# Editing a helical minibinder against a LysR family protein

The starting design is a 70-residue minibinder that lays two helices against a LysR family substrate-binding domain-containing protein from Actinomycetes. All structures and binding effects described here are computed, not measured.

Target: MSGFAPDALRVGYVPGVIVSKWERVWGERFPGSPLELIGVPQADQETALRAGRVDMCFVRLPIEREGMHAIPLYREVPVVVVPKDHPISLFEEVTRADLADERIQDADDIDALADTVALVAAVSGAAIMPQSLARLHHRRDLTYRPVTDAPDTEIALAWLIDNTTETVEEFIGIVRGRTARSSRSSRSEAVEPQRKSKRPVAGGKKGPANRARPRRRR

Starting design: MDEREYLEKLAAGIEYDVGYLEGVAAAPGMSPEVRREVLAEEVEYALRRLRHFVRKLTAEYEADLARRAR

Co-folded model of the target and the binder:
Amino acid sequence: MSGFAPDALRVGYVPGVIVSKWERVWGERFPGSPLELIGVPQADQETALRAGRVDMCFVRLPIEREGMHAIPLYREVPVVVVPKDHPISLFEEVTRADLADERIQDADDIDALADTVALVAAVSGAAIMPQSLARLHHRRDLTYRPVTDAPDTEIALAWLIDNTTETVEEFIGIVRGRTARSSRSSRSEAVEPQRKSKRPVAGGKKGPANRARPRRRR
Amino acid sequence: MDEREYLEKLAAGIEYDVGYLEGVAAAPGMSPEVRREVLAEEVEYALRRLRHFVRKLTAEYEADLARRAR
Repeated sequence: MSGFAPDALRVGYVPGVIVSKWERVWGERFPGSPLELIGVPQADQETALRAGRVDMCFVRLPIEREGMHAIPLYREVPVVVVPKDHPISLFEEVTRADLADERIQDADDIDALADTVALVAAVSGAAIMPQSLARLHHRRDLTYRPVTDAPDTEIALAWLIDNTTETVEEFIGIVRGRTARSSRSSRSEAVEPQRKSKRPVAGGKKGPANRARPRRRR
Repeated sequence: MDEREYLEKLAAGIEYDVGYLEGVAAAPGMSPEVRREVLAEEVEYALRRLRHFVRKLTAEYEADLARRAR
């Protein structure tokens, strides 16, 4: 009788996040526990959590951290989107200085990027956005290239501290790739380990060099 | 890149900006006076963009030559 089924775990996700793998793994591992995946505009990512419309959300950082847990998952490469045959496409990558003479369309509103890419195509402009959004809004008449010195973005799984239920922890385990229940160590691994400092301690002294890539010959 | 590839890319970038300006010149719905003003602005824009392209491509080609030279 369906009237006694458990409530679904509700997981939001912002544009550009691909969730189908987690949905499949959840269904295989917990077939009696429904999962609802809900697309959430980035403008609403925090409000959806605080208002209880979702139990967890894949968010694009930064978010207000008060009362929130957030596990960083991966970084998104910044790219410039241009018309397909734009001369920028003749290079593997560009810098912000290379774009100084381009007409850059405003791309700050992640939720408006479908309109932004249409405008780039219409006026032969350019727009900088996370690569995931360039893929989501793919058009045959556009292409994109990495912008090596633009800020990247980062996707995290977030939930309210006060809503850390067993089901929430089970979903965290799937997203982090664990197969069995994990002991308490899951909290220690939910670190923010990857914000790998750009520094130096890591890089500067192993290679020969000057900022050149560290290896000898490439 | 070798010299042939450099020249092909240079030609492709130039052809892109020529095609861009041809599109501007052929755009419908402008009075002759507005068309002249738009073309003047768009020529300057295309020249700035082309100049940067030529400089960047040439610098990459020259870096490749220097790497091969010894």

The binder's first helix meets target Asp85, His86, Pro87, Leu90 and Ser124. Its second helix covers the target's nonpolar Pro87, Leu90 and Phe91 and runs along its charged Asp98, Asp101, Glu102 and Arg103. Each round edits the best binder so far, called the parent sequence.

## Round 1: R48H + R49K

What happens when neighboring arginines in the second helix become histidine and lysine?

Result: Predicted affinity falls sharply. The arginines lie against target Asp101 and Glu102, and the variant cannot be placed reliably. Shorter side chains may cover this acidic stretch less well.

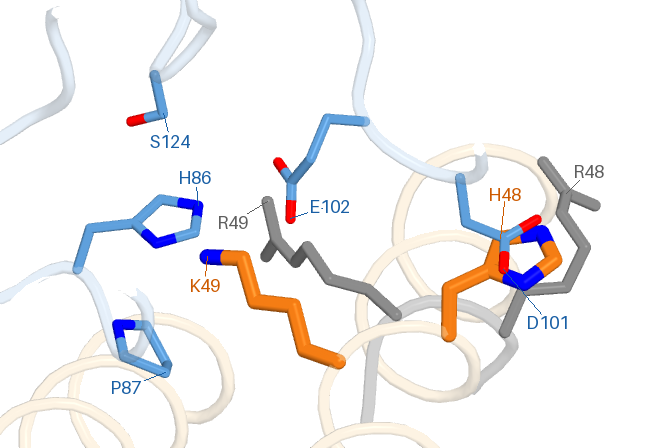
R48H + R49K on the parent's pose near target Asp101 and Glu102, with old side chains gray, new ones orange and target residues blue. These views use one predicted model apiece and draw its polar contacts as dashes; the text counts only contacts that most of the models share.

## Round 2: G19R + F53Y

How does the binder fare with an added arginine and a ring hydroxyl?

Result: Predicted binding is reduced. Gly19 has no consistent partner, whereas Arg19 forms a salt bridge with target Asp85. Tyr53 keeps the phenylalanine's contacts with target Pro87, Leu90 and Phe91. These contacts do not explain the decline.

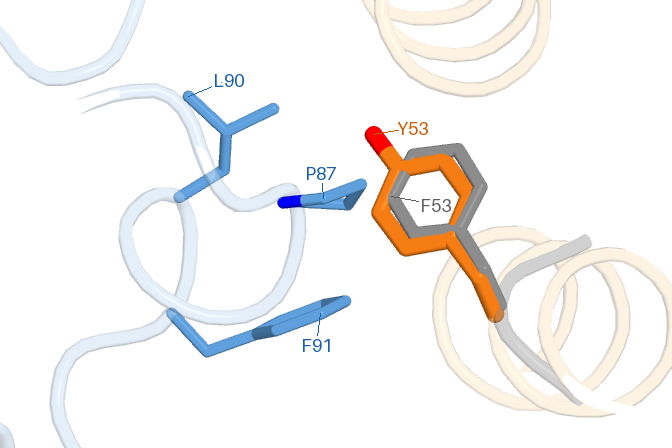
F53Y beside target Pro87, Leu90 and Phe91, with the parent laid onto the new pose.

## Round 3: R49Q + E60R

What follows from neutralizing one charge and reversing another?

Result: The calculation strongly disfavors the pair. In the parent, Arg49 rests against target Glu102 and Glu60 against target Phe91. The variant has no dependable pose, leaving the cause unclear.

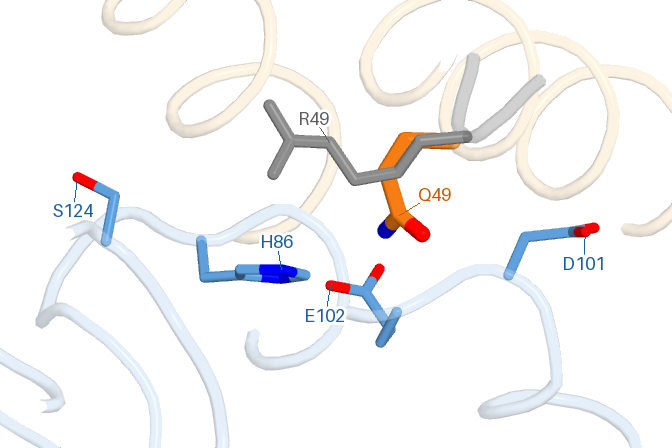
R49Q on the parent's pose near target Asp101 and Glu102.

## Round 4: K56E + L57V

What do glutamate and valine do late in the second helix?

Result: The variant is expected to be a much weaker binder. Lys56 and Leu57 both touch target Phe91, and the lysine forms a salt bridge with target Asp98. No reliable pose emerges, but glutamate could repel that aspartate, and valine has less reach than leucine.

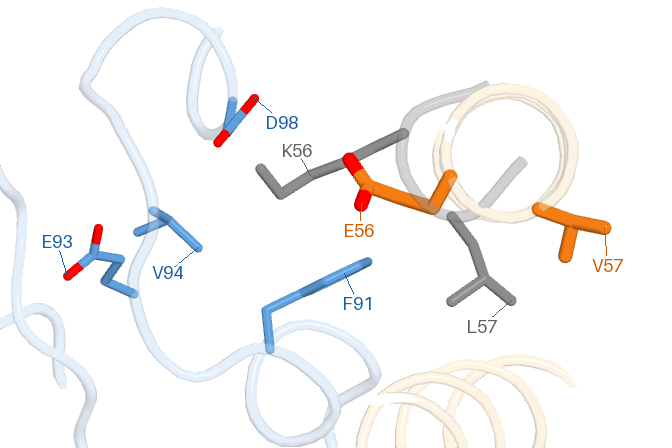
K56E + L57V on the parent's pose near target Phe91 and Asp98.

## Round 5: H52F + F53Y

What happens when two adjacent rings are changed?

Result: Predicted affinity falls steeply. Phe52 still touches target Asp98 but cannot make the histidine's hydrogen bond. The binder shifts, and both position 53's contact and Lys9's hydrogen bond with target Leu90 disappear. A new bond from binder Tyr45 to target Glu102 apparently cannot compensate.

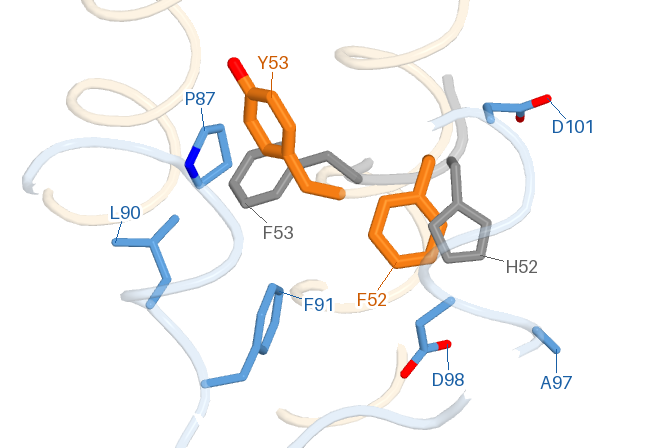
H52F + F53Y among target Pro87, Leu90, Phe91 and Asp98.

## Round 6: Y20E + K56L

How do glutamate in the first helix and leucine in the second fare?

Result: Predicted binding is greatly reduced, and placement becomes uncertain. The edits remove Tyr20's ring from target Ser124 and Lys56's charge from target Asp98. Leucine could cover a nonpolar surface but cannot form a salt bridge.

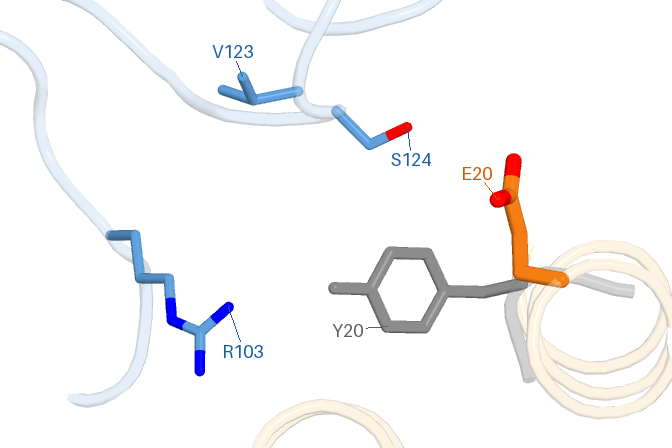
Y20E on the parent's pose near target Arg103, Val123 and Ser124.

## Round 7: D17Y + R49M

What follows when two charged residues become uncharged?

Result: Predicted affinity rises, and this variant becomes the parent sequence. Asp17 has no consistent partner, while Tyr17 rests on target Pro87; aromatic rings often stack well against proline. Met49 touches target Asp101 as well as Arg49's partner, Glu102. The pose shifts, and binder Tyr45 hydrogen-bonds to Glu102. Added coverage may explain the gain, though neither edit is tested alone.

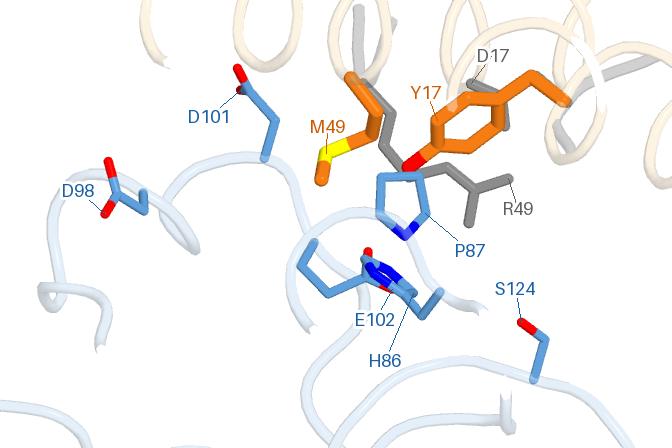
D17Y + R49M near target Pro87, Asp101 and Glu102.

## Round 8: K9I + F53Y

What does tyrosine at position 53 do alongside isoleucine at position 9?

Result: The pair is heavily disfavored by the calculation. Ile9 touches target Leu90 but lacks the lysine's hydrogen bond to its backbone. In a shifted pose, ring 53 leaves target Leu90 and Phe91 for His86 and Ile88, keeping Pro87. Binder Arg48 loses a salt bridge with target Asp101. These losses may outweigh the new contacts.

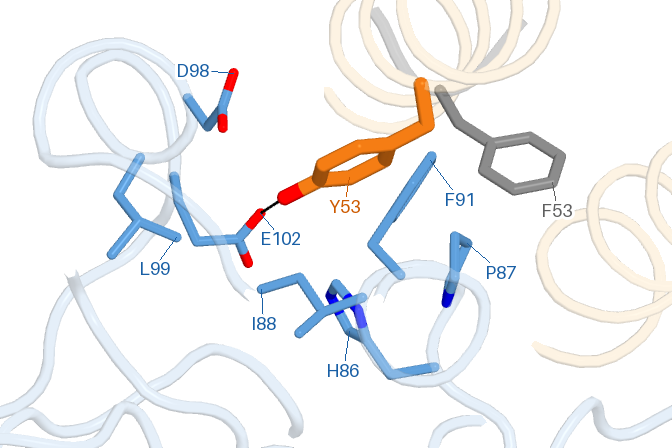
F53Y near target His86, Pro87 and Ile88, with the parent laid onto the new pose.

## Round 9: Y16E + F53L

What happens when two aromatic residues become glutamate and leucine?

Result: A far weaker binder is expected. Tyr16 spans target Asp85, His86 and Pro87, while Phe53 covers target Pro87, Leu90 and Phe91. The variant's pose is unreliable, plausibly because both rings leave the proline and an acid arrives near Asp85.

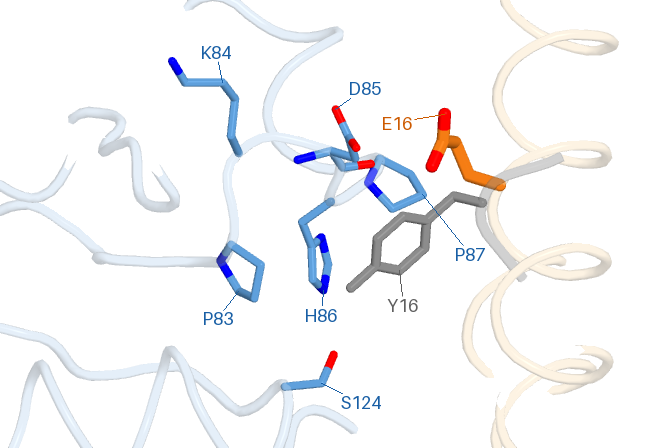
Y16E near target Asp85, His86 and Pro87.

## Round 10: Y45F + E60F

How do two new phenylalanines in the second helix fare?

Result: Predicted binding drops a long way. Phe45 stays against target Glu102 and Arg103 but lacks the hydroxyl that bonds to Glu102. Phe60 loses Glu60's contact with target Phe91. The binder shifts, gaining first-helix contacts but breaking the Arg48 and His52 bonds to target Asp101 and Asp98, which may contribute.

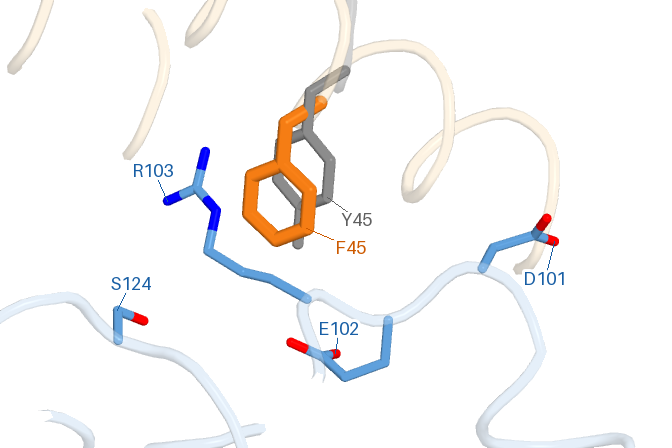
Y45F near target Glu102 and Arg103, with the parent laid onto the new pose.

## Round 11: G13I + F53Y

What does tyrosine at position 53 do alongside isoleucine at position 13?

Result: Predicted binding is improved, and both edits pass into the parent sequence. Gly13 only grazes target Pro87 and Leu90, whereas Ile13 sits against both. As the pose shifts, ring 53 leaves target Leu90 and Phe91, touches His86, Pro87 and Ile88, and hydrogen-bonds to Glu102. Binder Arg48 loses its salt bridge.

Since F53Y also appears in disfavored pairs, context seems to matter: Ile13 may fill nonpolar space that the ring vacates.

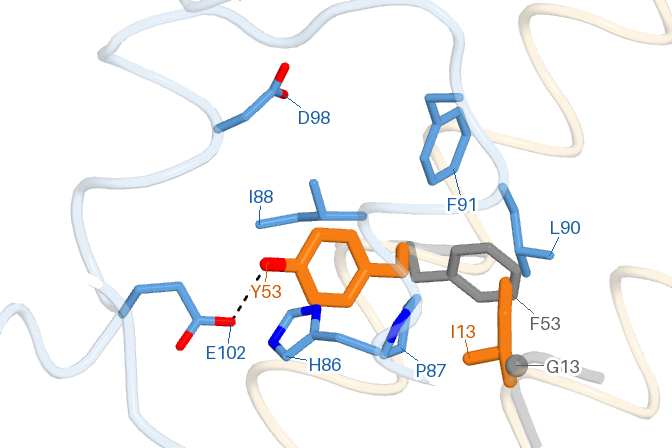
G13I + F53Y among target His86, Pro87, Ile88, Leu90 and Glu102.

## Round 12: Y20D + E60Y

What follows from removing one tyrosine and adding another?

Result: Predicted affinity falls. Tyr20 hydrogen-bonds to target Arg103 and touches Ser124, but the short Asp20 holds neither. Tyr60 merely keeps Glu60's contact with target Phe91. Binder Lys9 and Tyr45 also lose their hydrogen bonds, suggesting a looser fit.

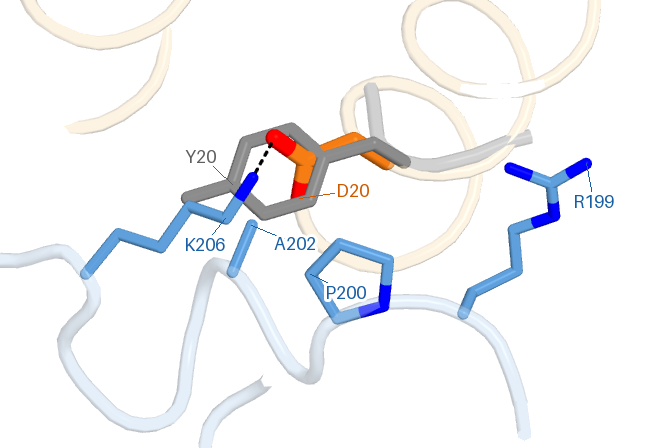
Y20D with target Arg199, Pro200, Ala202 and Lys206, the parent laid onto the new pose.

## Round 13: Y45D + K56R

How do aspartate and arginine fare in the second helix?

Result: The calculation disfavors this variant. Asp45 trades the tyrosine's hydrogen bond to target Glu102 for a salt bridge with Arg103. Arg56 keeps the lysine's contacts and adds a bond to target Glu93's backbone. The pose shifts and binder Lys9 loses its hydrogen bond, but with so many gains, the contacts do not readily explain the outcome.

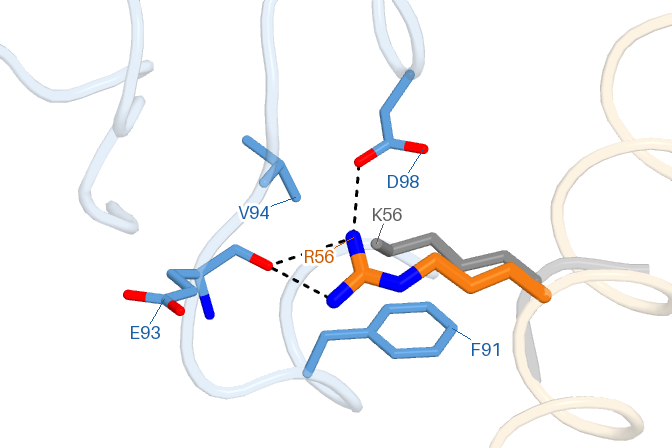
K56R near target Phe91, Glu93 and Asp98.

## Round 14: Y16D + M49K

What happens when each helix gains a charge?

Result: Predicted binding is much reduced. Asp16 keeps only Pro87 of the tyrosine's target partners and puts its negative charge near target Asp85, a likely source of repulsion. Lys49, replacing methionine, forms a salt bridge with target Glu102, while binder Tyr45 loses its bond there in the shifted pose.

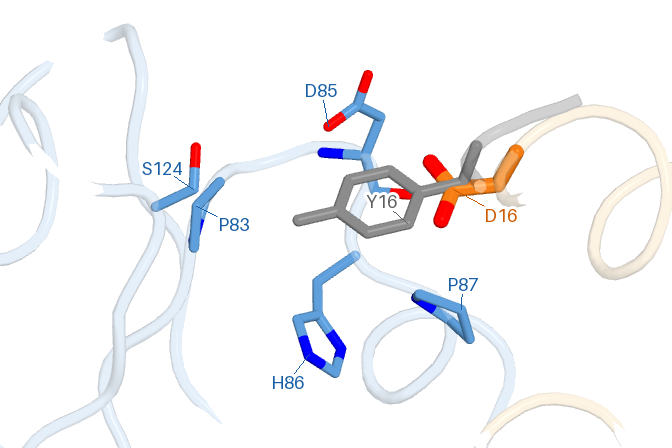
Y16D near target Asp85, His86 and Pro87.

## Round 15: A12I + H52D

What do isoleucine in the first helix and aspartate in the second do?

Result: Predicted binding is essentially unchanged, and the parent sequence stays. Ile12 lies against target Leu90, which alanine only brushes. Asp52 gives up the histidine's hydrogen bonds to target Asp98 and approaches the like-charged Asp101. Added nonpolar contact may offset those costs.

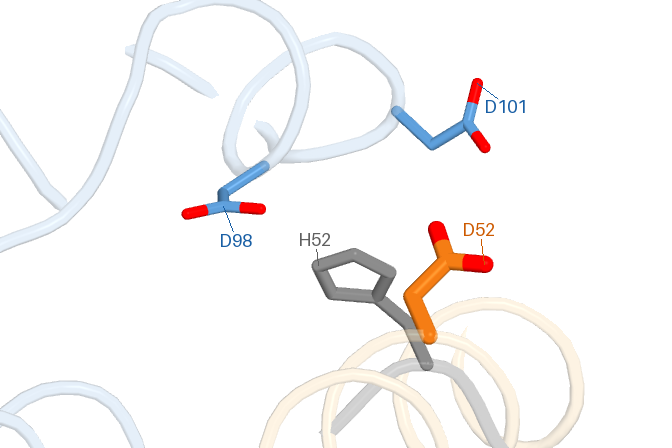
H52D near target Asp98 and Asp101.

## Round 16: K9W + K56Y

What follows when two lysines become aromatic?

Result: The variant is expected to bind far more weakly. Trp9 and Tyr56 still touch target Leu90 and Phe91, respectively, but the hydrogen bond to Leu90's backbone and the salt bridge to target Asp98 vanish. The binder shifts, and its His52 also leaves Asp98. Bulk seems a poor substitute for these polar links.

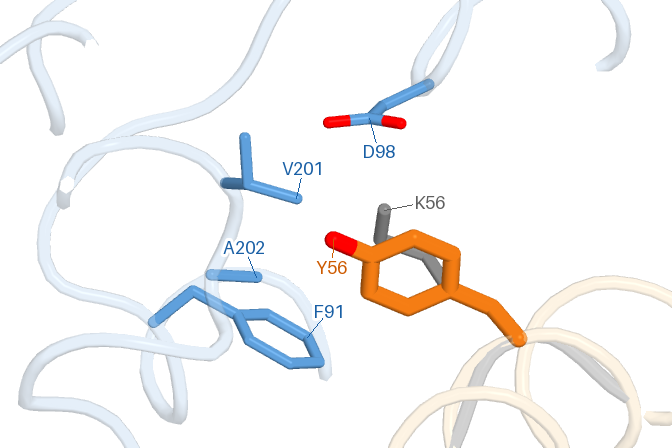
K56Y near target Phe91 and Asp98, with the parent laid onto the new pose.

## What this target wants from a binder

The best design comes from round 11 and carries G13I + D17Y + R49M + F53Y. Its predicted binding is far better than the starting design's, and its interface is modelled with confidence.

Final design: MDEREYLEKLAAIIEYYVGYLEGVAAAPGMSPEVRREVLAEEVEYALRMLRHYVRKLTAEYEADLARRAR

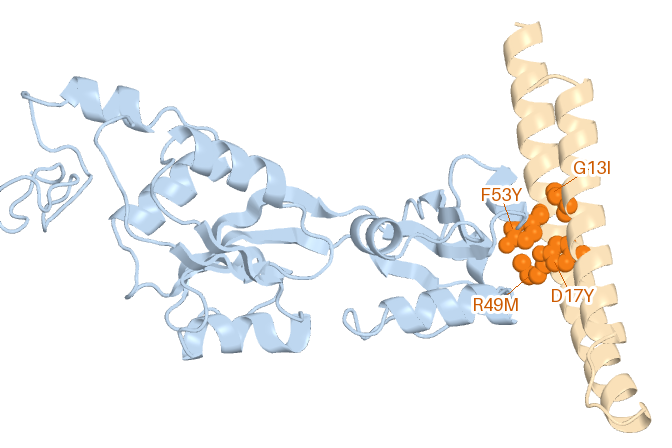
The final complex, with the target pale blue, the binder pale orange and the changed side chains as orange spheres.

Because every edit comes in a pair, single-position preferences remain inferences. The predictions favor nonpolar and aromatic coverage of target Pro87 and Leu90, supplied by binder Ile13, Tyr16, Tyr17 and Tyr53, with the last favored only alongside Ile13. Binder Leu57 and Glu60 rest against target Phe91, and uncharged Met49 lies along target Asp101 and Glu102 with Arg48 beside it.

Around that patch, the predictions favor side chains that combine surface contact with a polar bond: binder Lys9 to target Leu90's backbone, Lys56 to Asp98, Tyr20 to Arg103 and Tyr45 to Glu102. Binder Glu42 also pairs with Arg103. His52 bonds to target Asp98 but appears replaceable by aspartate when Ile12 is present.

The calculations argue against acids at binder positions 16, 20, 45 and 56, and against exchanging Lys9 or Lys56 for uncharged bulk. A new salt bridge does not guarantee a predicted gain, especially when existing contacts are lost.